Biochemist: The target is CutA, a divalent-cation tolerance protein from Candidatus Buchananbacteria, possibly just one domain of it.

Target sequence: MLVVINVTCRNRKEATVIARALLKKKLVACVNLAPVDSVYWWENKLVTSRETALACKTVARNVHAAMKLIEQLHSYGVPVITVEKVIANKKALDWAANVTNH

Starting nanobody, numbered sequentially along the chain: QVQLVESGGGSAQPGGSLRLSCAVSGSISSIYRVGWFRQAPGKQRELVARIFSIDDTPNYADSVKGRFTISRDNGWNTVYLQSNSLKPEDSAVYYCNVLRYNEETGIINDYWGQGTQVTVSS

Folding the sequences together gives this model.
Amino acid sequence: MLVVINVTCRNRKEATVIARALLKKKLVACVNLAPVDSVYWWENKLVTSRETALACKTVARNVHAAMKLIEQLHSYGVPVITVEKVIANKKALDWAANVTNH
Amino acid sequence: QVQLVESGGGSAQPGGSLRLSCAVSGSISSIYRVGWFRQAPGKQRELVARIFSIDDTPNYADSVKGRFTISRDNGWNTVYLQSNSLKPEDSAVYYCNVLRYNEETGIINDYWGQGTQVTVSS
Repeated sequence: MLVVINVTCRNRKEATVIARALLKKKLVACVNLAPVDSVYWWENKLVTSRETALACKTVARNVHAAMKLIEQLHSYGVPVITVEKVIANKKALDWAANVTNH
Repeated sequence: QVQLVESGGGSAQPGGSLRLSCAVSGSISSIYRVGWFRQAPGKQRELVARIFSIDDTPNYADSVKGRFTISRDNGWNTVYLQSNSLKPEDSAVYYCNVLRYNEETGIINDYWGQGTQVTVSS
């Protein structure tokens, strides 16, 4: 089963460090980085900030270890990490399973 | 391979200040973050403040924002926590923490000091 782990980071530098760490430990097959404008409540005010979103493709067995690594390296006190189960083409699923930890 | 020694703890009155120091020795290359955590009796260890090497912007727990300031020297040999406007709920053992991350190998090492007691009278 292919999954996507989503998390936003303070900036591209942080996102790149986390992405490379996940890939080097073979916890994810690939990571997409995208700049985003985030709007959220902070101290009773609506604020906007520029963040970098990570979309990390992996298989279900690696989710726990990947989330743990993200939490270790993430600069936010409580990063919001979400996981989506996705339907994927068979070749992509097989590739993700083959390049990541068993 | 990294040794951490905390100092500067002690007793304070409510509203008082203490400055904690952490001497960092050993292999200080590849430091990814430094920080302070605390643990009160019967509670879990919690983050107080930390600085990441990739961005020198400090991170604080909500309970200490505006009262505590983390800093470091330019050589990563000393990490400080300036603790102002102290409250009885700040009483805890304070631990210095260093995380090293080697980008080439992917190895993460997490180091902790012995702790220093901070006691704020009620």

Where is the site?

Structural biologist: It spans two helical stretches of the target, Lys13 to Lys25 and Leu69 to Leu73, plus loop residues Arg10, Asn11 and His74 to Gly77. Every structure and binding effect here is computed, not observed.

Biochemist: Take lysine in place of the binder's Glu103, whose backbone hydrogen-bonds to target Lys24, and glutamine in place of Glu104, which grazes that lysine. Is the predicted effect on affinity positive, negative or null?

Structural biologist: Strongly negative, with no reliable pose. Losing two acids and adding a base near target lysines may be electrostatically unfavorable.

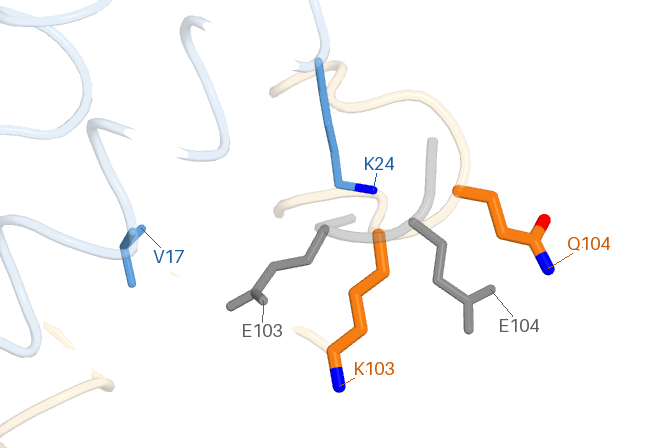
Lys103 and Gln104 on the earlier pose near Val17 and Lys24, with old side chains gray, new ones orange and target residues blue. Throughout, dashed lines are the polar contacts of just the one model drawn; some don't hold up in repeat predictions, and the text doesn't count them.

Biochemist: Try leucine in place of Phe52, which lies against target His74 and Ser75, and arginine in place of Ile54, which touches target Lys13 and Glu14. Does modelled binding survive intact?

Structural biologist: No, it weakens sharply, and no convincing pose emerges. Arginine may sit poorly beside Lys13, though either mutation could be responsible.

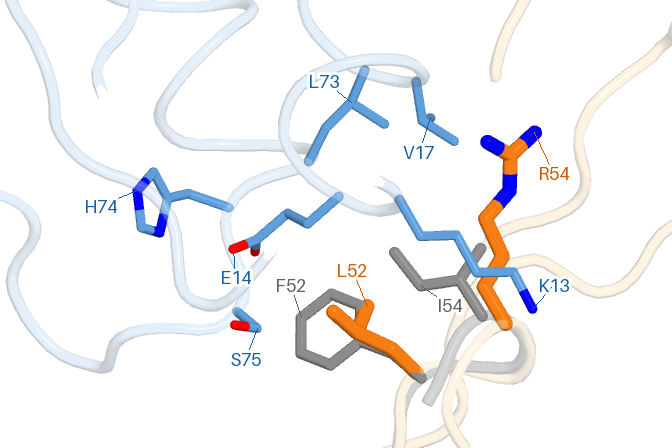
Arg54 and Leu52 on the earlier pose, near target Lys13, Glu14, His74 and Ser75.

Biochemist: Consider lysine in place of Arg33 and tryptophan in place of Gly106. The arginine bonds to target Gln72's backbone, and the glycine's backbone to target Lys25. Does the variant lose or gain predicted affinity?

Structural biologist: It gains, becoming the incumbent, the best so far. Lys33 keeps the bond, while Trp106 trades its own for packing on target Arg20 and Lys24. The added contact surface plausibly helps.

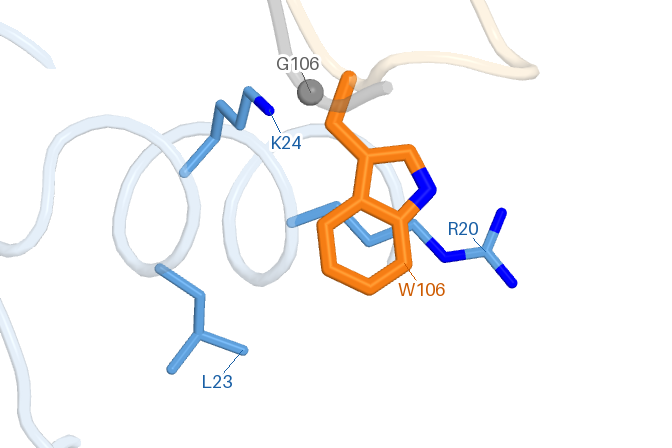
Trp106 by target Arg20, Leu23 and Lys24, with the old binder laid onto the new pose.

Biochemist: What is the expected effect of tyrosine in place of that Trp106, plus glutamate in place of Ile107, which rests on target Lys24?

Structural biologist: Negative. Tyr106 keeps Lys24 and regains the backbone bond to Lys25 but loses Arg20, and Glu107 makes no lasting contact. Lost packing is a likely cost.

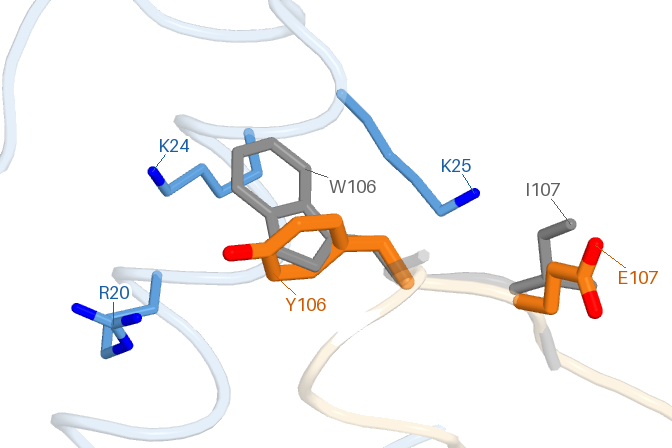
Tyr106 and Glu107 near target Arg20, Lys24 and Lys25, with the old binder on the new pose.

Biochemist: Now asparagine in place of Asp55, tryptophan in place of Thr57 and phenylalanine in place of Leu99. Asp55 salt-bridges target Arg10, Thr57 has no steady partner, and Leu99 touches target Gln72 and Leu73. Does predicted binding hold up?

Structural biologist: No, it weakens. The pose shifts, with Asn55 bonding to target Ser75, Trp57 lying on Arg10 and Phe99 keeping leucine's partners. The salt bridge goes, but these contacts don't single out a cause.

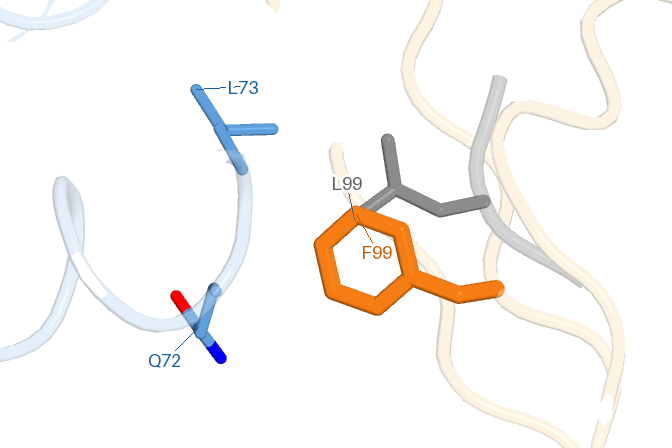
Phenylalanine in place of Leu99, beside target Gln72 and Leu73.

Biochemist: Next, tyrosine in place of that same Asp55, threonine in place of Leu99, and valine in place of Tyr101, which touches target Val17. Is predicted affinity lost or gained against the incumbent?

Structural biologist: Much is lost. Tyr55 hydrogen-bonds to target Asn11 and Glu14, and Val101 still reaches Val17, but Thr99 hardly meets Gln72 or Leu73. Thinner hydrophobic cover may outweigh the new bonds.

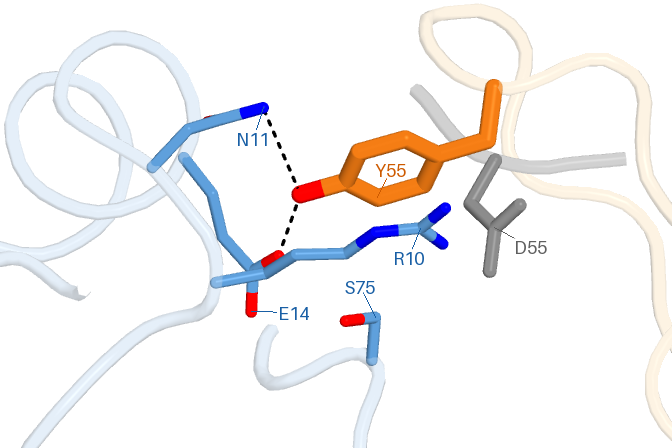
Tyrosine in place of Asp55, among target Arg10, Asn11, Glu14 and Ser75.

Biochemist: Suppose tryptophan in place of Thr57 and phenylalanine in place of Leu99 come with threonine in place of Trp106, which covers target Arg20 and Lys24. Positive, negative or null in the predictions?

Structural biologist: Positive, and all three carry forward. In a shifted pose, Trp57 lies on target Arg10 and Ser75, Phe99 on Gln72 and Leu73, and Thr106 on Lys24 and Lys25, with a backbone bond to Lys25. The earlier Trp57 and Phe99 variant had Asn55 and Trp106, so their benefit apparently depends on context.

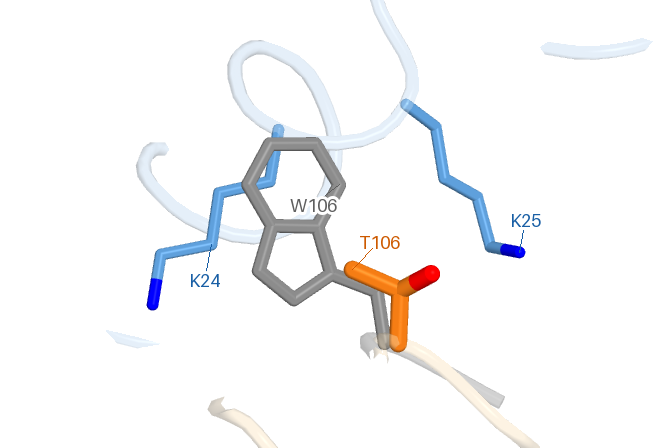
Thr106 by target Lys24 and Lys25, with the old binder on the new pose.

Biochemist: Take arginine in place of Ile54, glutamine in place of Asp55 and threonine in place of Phe99. Ile54 meets target Lys13 and Glu14, Asp55 bonds to Arg10 and Asn11, and Phe99 covers Gln72 and Leu73. Does computed binding survive?

Structural biologist: No, it falls steeply, without a dependable pose. Turning two hydrophobic contacts polar may be too much.

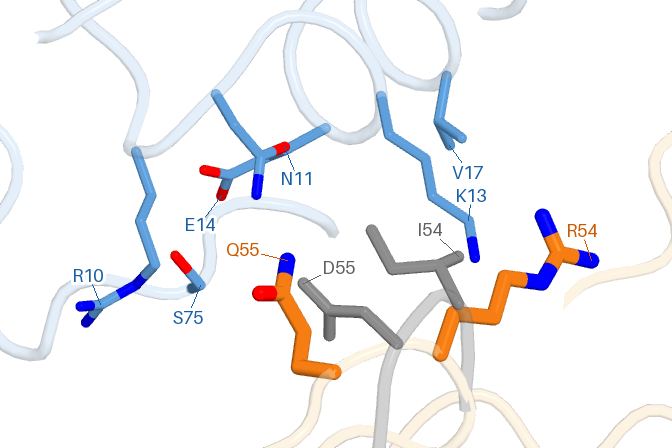
Arg54 and Gln55 near target Arg10, Asn11, Lys13 and Glu14.

Biochemist: Try valine in place of Tyr32, serine in place of Asn59 and alanine in place of Glu103. Tyr32 touches target Val17 and Leu73 and bonds to Leu73's backbone, Asn59 brushes Ser75, and Glu103's backbone bonds to Lys24. A predicted loss or gain?

Structural biologist: A large loss, and the pose is uncertain. Valine has neither tyrosine's reach nor its hydroxyl, which is one possible explanation.

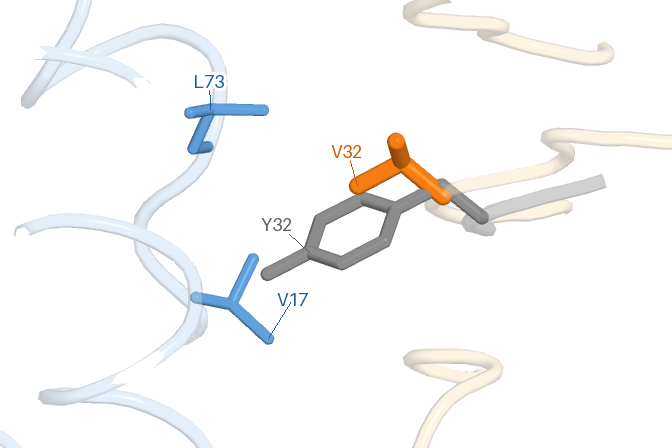
Valine in place of Tyr32, near target Val17 and Leu73.

Biochemist: How about phenylalanine in place of both Ile54 and Asp55, with the partners just described, and asparagine in place of Tyr101, now against target Val17, Ala21 and Leu73? Which way does the prediction go?

Structural biologist: Heavily negative, with no trustworthy pose. Two rings may crowd the polar patch, while asparagine would cover the hydrophobic one poorly.

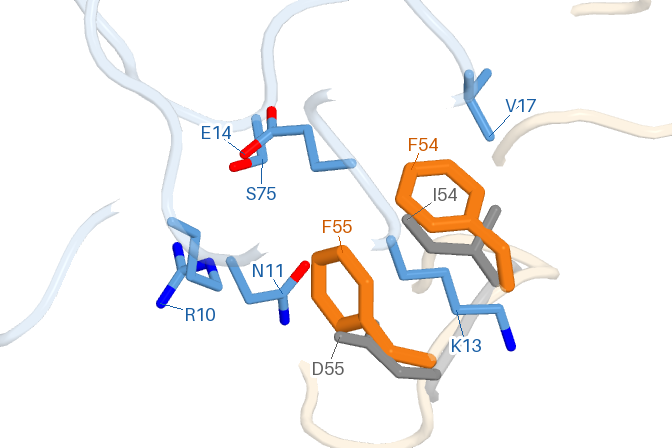
Phe54 and Phe55 near target Arg10, Asn11, Lys13 and Glu14.

Biochemist: Consider glutamine in place of Asp55, the partner of target Arg10, and phenylalanine in place of Glu103, backbone-bonded to target Lys24. Does modelled binding stay intact?

Structural biologist: No, it weakens greatly. Gln55 keeps only the Asn11 bond, and Phe103 touches Val17 instead of Lys24. Shedding two acids against this basic site may hurt.

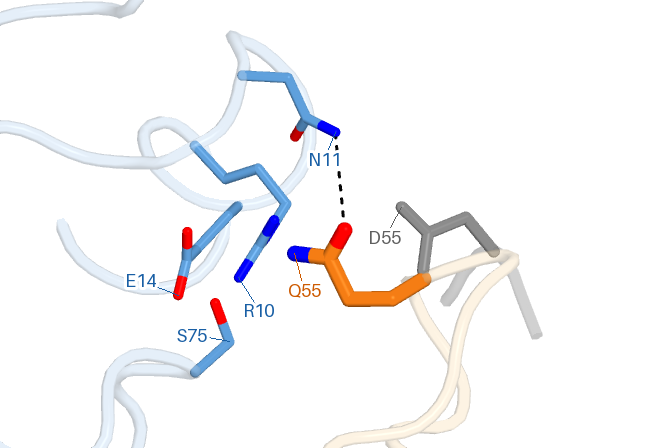
Glutamine in place of Asp55, near target Arg10, Asn11, Glu14 and Ser75.

Biochemist: Now isoleucine in place of Phe52, glutamate in place of Asp55 and tyrosine in place of Phe99. That alters contacts with target His74 and Ser75, Arg10 and Asn11, and Gln72 and Leu73, respectively. Does expected affinity fall or rise?

Structural biologist: It falls a long way. Each mutation looks modest, but there is no credible pose to explain the result.

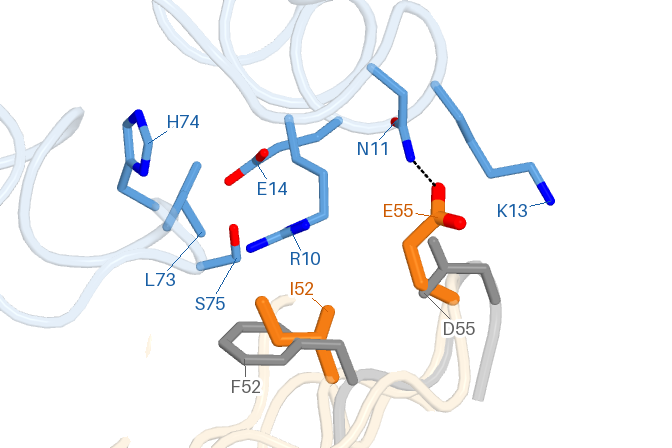
Glu55 and Ile52 near target Arg10, Asn11, His74 and Ser75.

Biochemist: Take leucine in place of Phe52, arginine in place of Ile54 and asparagine in place of Asp55, which together span target Arg10 to Glu14, His74 and Ser75. What is the computed effect?

Structural biologist: Strongly negative. Leu52 keeps only Ser75, Arg54 leaves Lys13 and Glu14 for Val17, and Asn55 just skims Asn11. The loop seems to lose its grip.

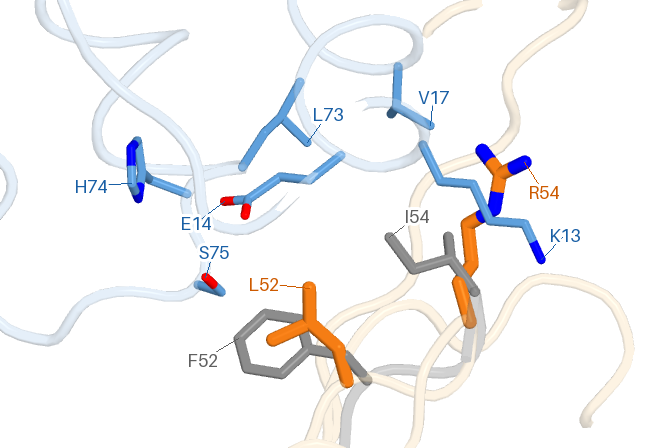
Arg54 and Leu52 near target Lys13, Glu14, Val17, His74 and Ser75.

Biochemist: Then serine in place of Phe52, on target His74 and Ser75, asparagine in place of the salt-bridging Asp55, and isoleucine in place of Pro58, which has no steady contact. Does predicted binding survive?

Structural biologist: Yes, and it improves, making this the incumbent. Ser52 touches target Ser75, Asn55 bonds to it and rests on Arg10, and Ile58 stays unengaged. Lys33 adds a bond to target His74's backbone, Ile54 reaches Val17 and Trp57 reaches Tyr76. A smaller residue 52 may let its neighbors settle closer, though no mutation is isolated.

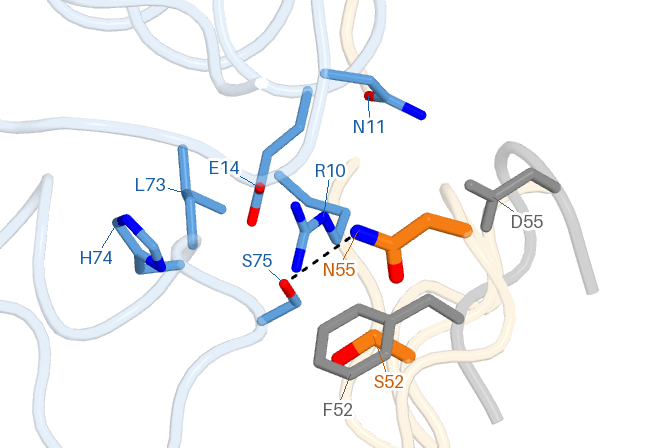
Asn55 and Ser52 near target Arg10, His74 and Ser75.

Biochemist: Try threonine in place of Trp57, on target Arg10, Ser75 and Tyr76, and glycine in place of Thr106, which touches Lys24 and bonds twice to Lys25. Is affinity predicted to drop or climb?

Structural biologist: It drops. Thr57 bonds to Arg10 but loses Tyr76, and Gly106 retains only its backbone bond. Reduced packing probably accounts for it.

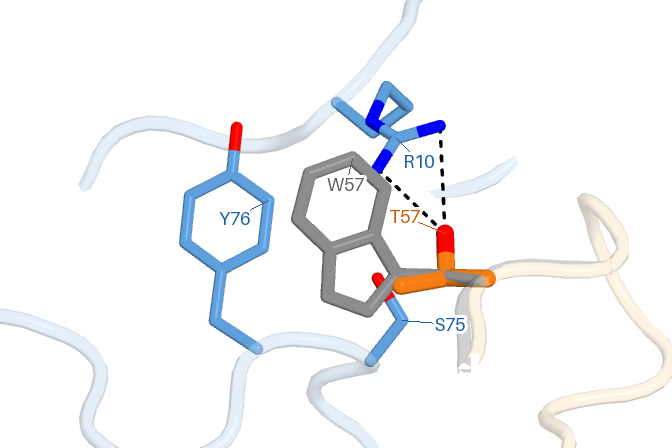
Threonine in place of Trp57, beside target Arg10, Ser75 and Tyr76.

Biochemist: Consider glutamine in place of Ile54, tyrosine in place of that Trp57, and valine in place of Tyr101. Ile54 touches target Lys13, Glu14 and Val17, and Tyr101 covers Val17 and Leu73. Is the predicted effect positive, negative or null?

Structural biologist: Very negative. Tyr57 keeps tryptophan's partners, but Gln54 loses Val17 and Val101 scarcely reaches Val17 or Leu73. Uncovering that hydrophobic patch is the likely cost.

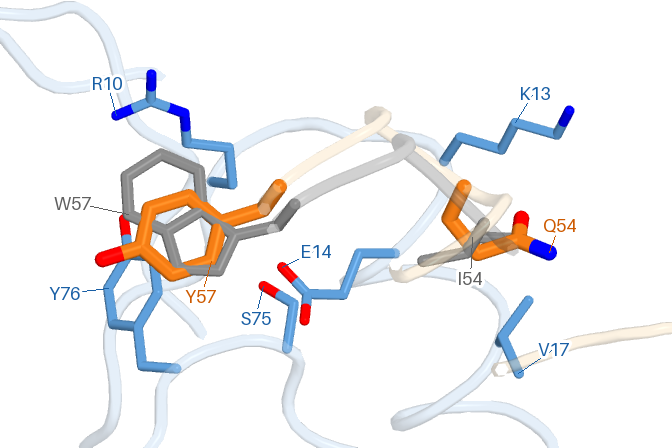
Gln54 and Tyr57 near target Arg10, Lys13, Glu14, Val17, Ser75 and Tyr76.

Biochemist: Which design is best overall?

Structural biologist: The one carrying Lys33, Ser52, Asn55, Trp57, Ile58, Phe99 and Thr106. It is predicted to bind far better than the start, with a confidently modelled interface.

Final sequence: QVQLVESGGGSAQPGGSLRLSCAVSGSISSIYKVGWFRQAPGKQRELVARISSINDWINYADSVKGRFTISRDNGWNTVYLQSNSLKPEDSAVYYCNVFRYNEETTIINDYWGQGTQVTVSS

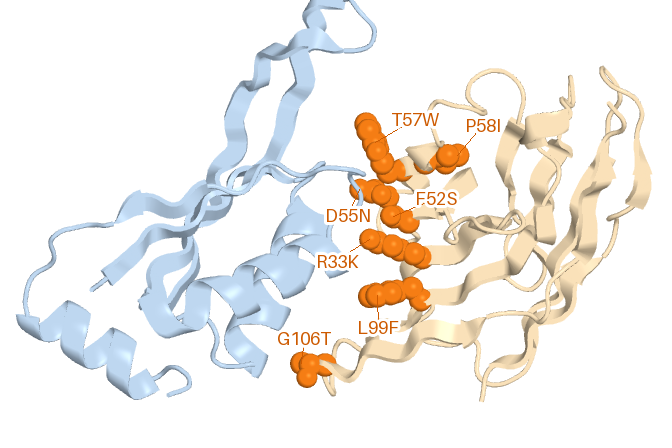
The final complex, target pale blue and binder pale orange, with side chains that differ from the start as orange spheres.

Biochemist: What does this target want from a binder?

Structural biologist: The predictions favor hydrophobic cover over target Val17 and Leu73, supplied by the binder's Tyr32, Ile54, Phe99 and Tyr101. Along the target's Gln72 to Gly77, they favor hydrogen-bonding side chains such as Lys33, Asn55 and Asn59, with a small Ser52 and a broad Trp57 alongside. Glu103 and Thr106 hold target Lys24 and Lys25.

They disfavor replacing Ile54 or Glu103, shrinking Tyr32 or Tyr101, and adding polarity at binder position 99. The salt bridge to target Arg10 appears dispensable in the final setting. Since the mutations come in groups, each preference remains an inference.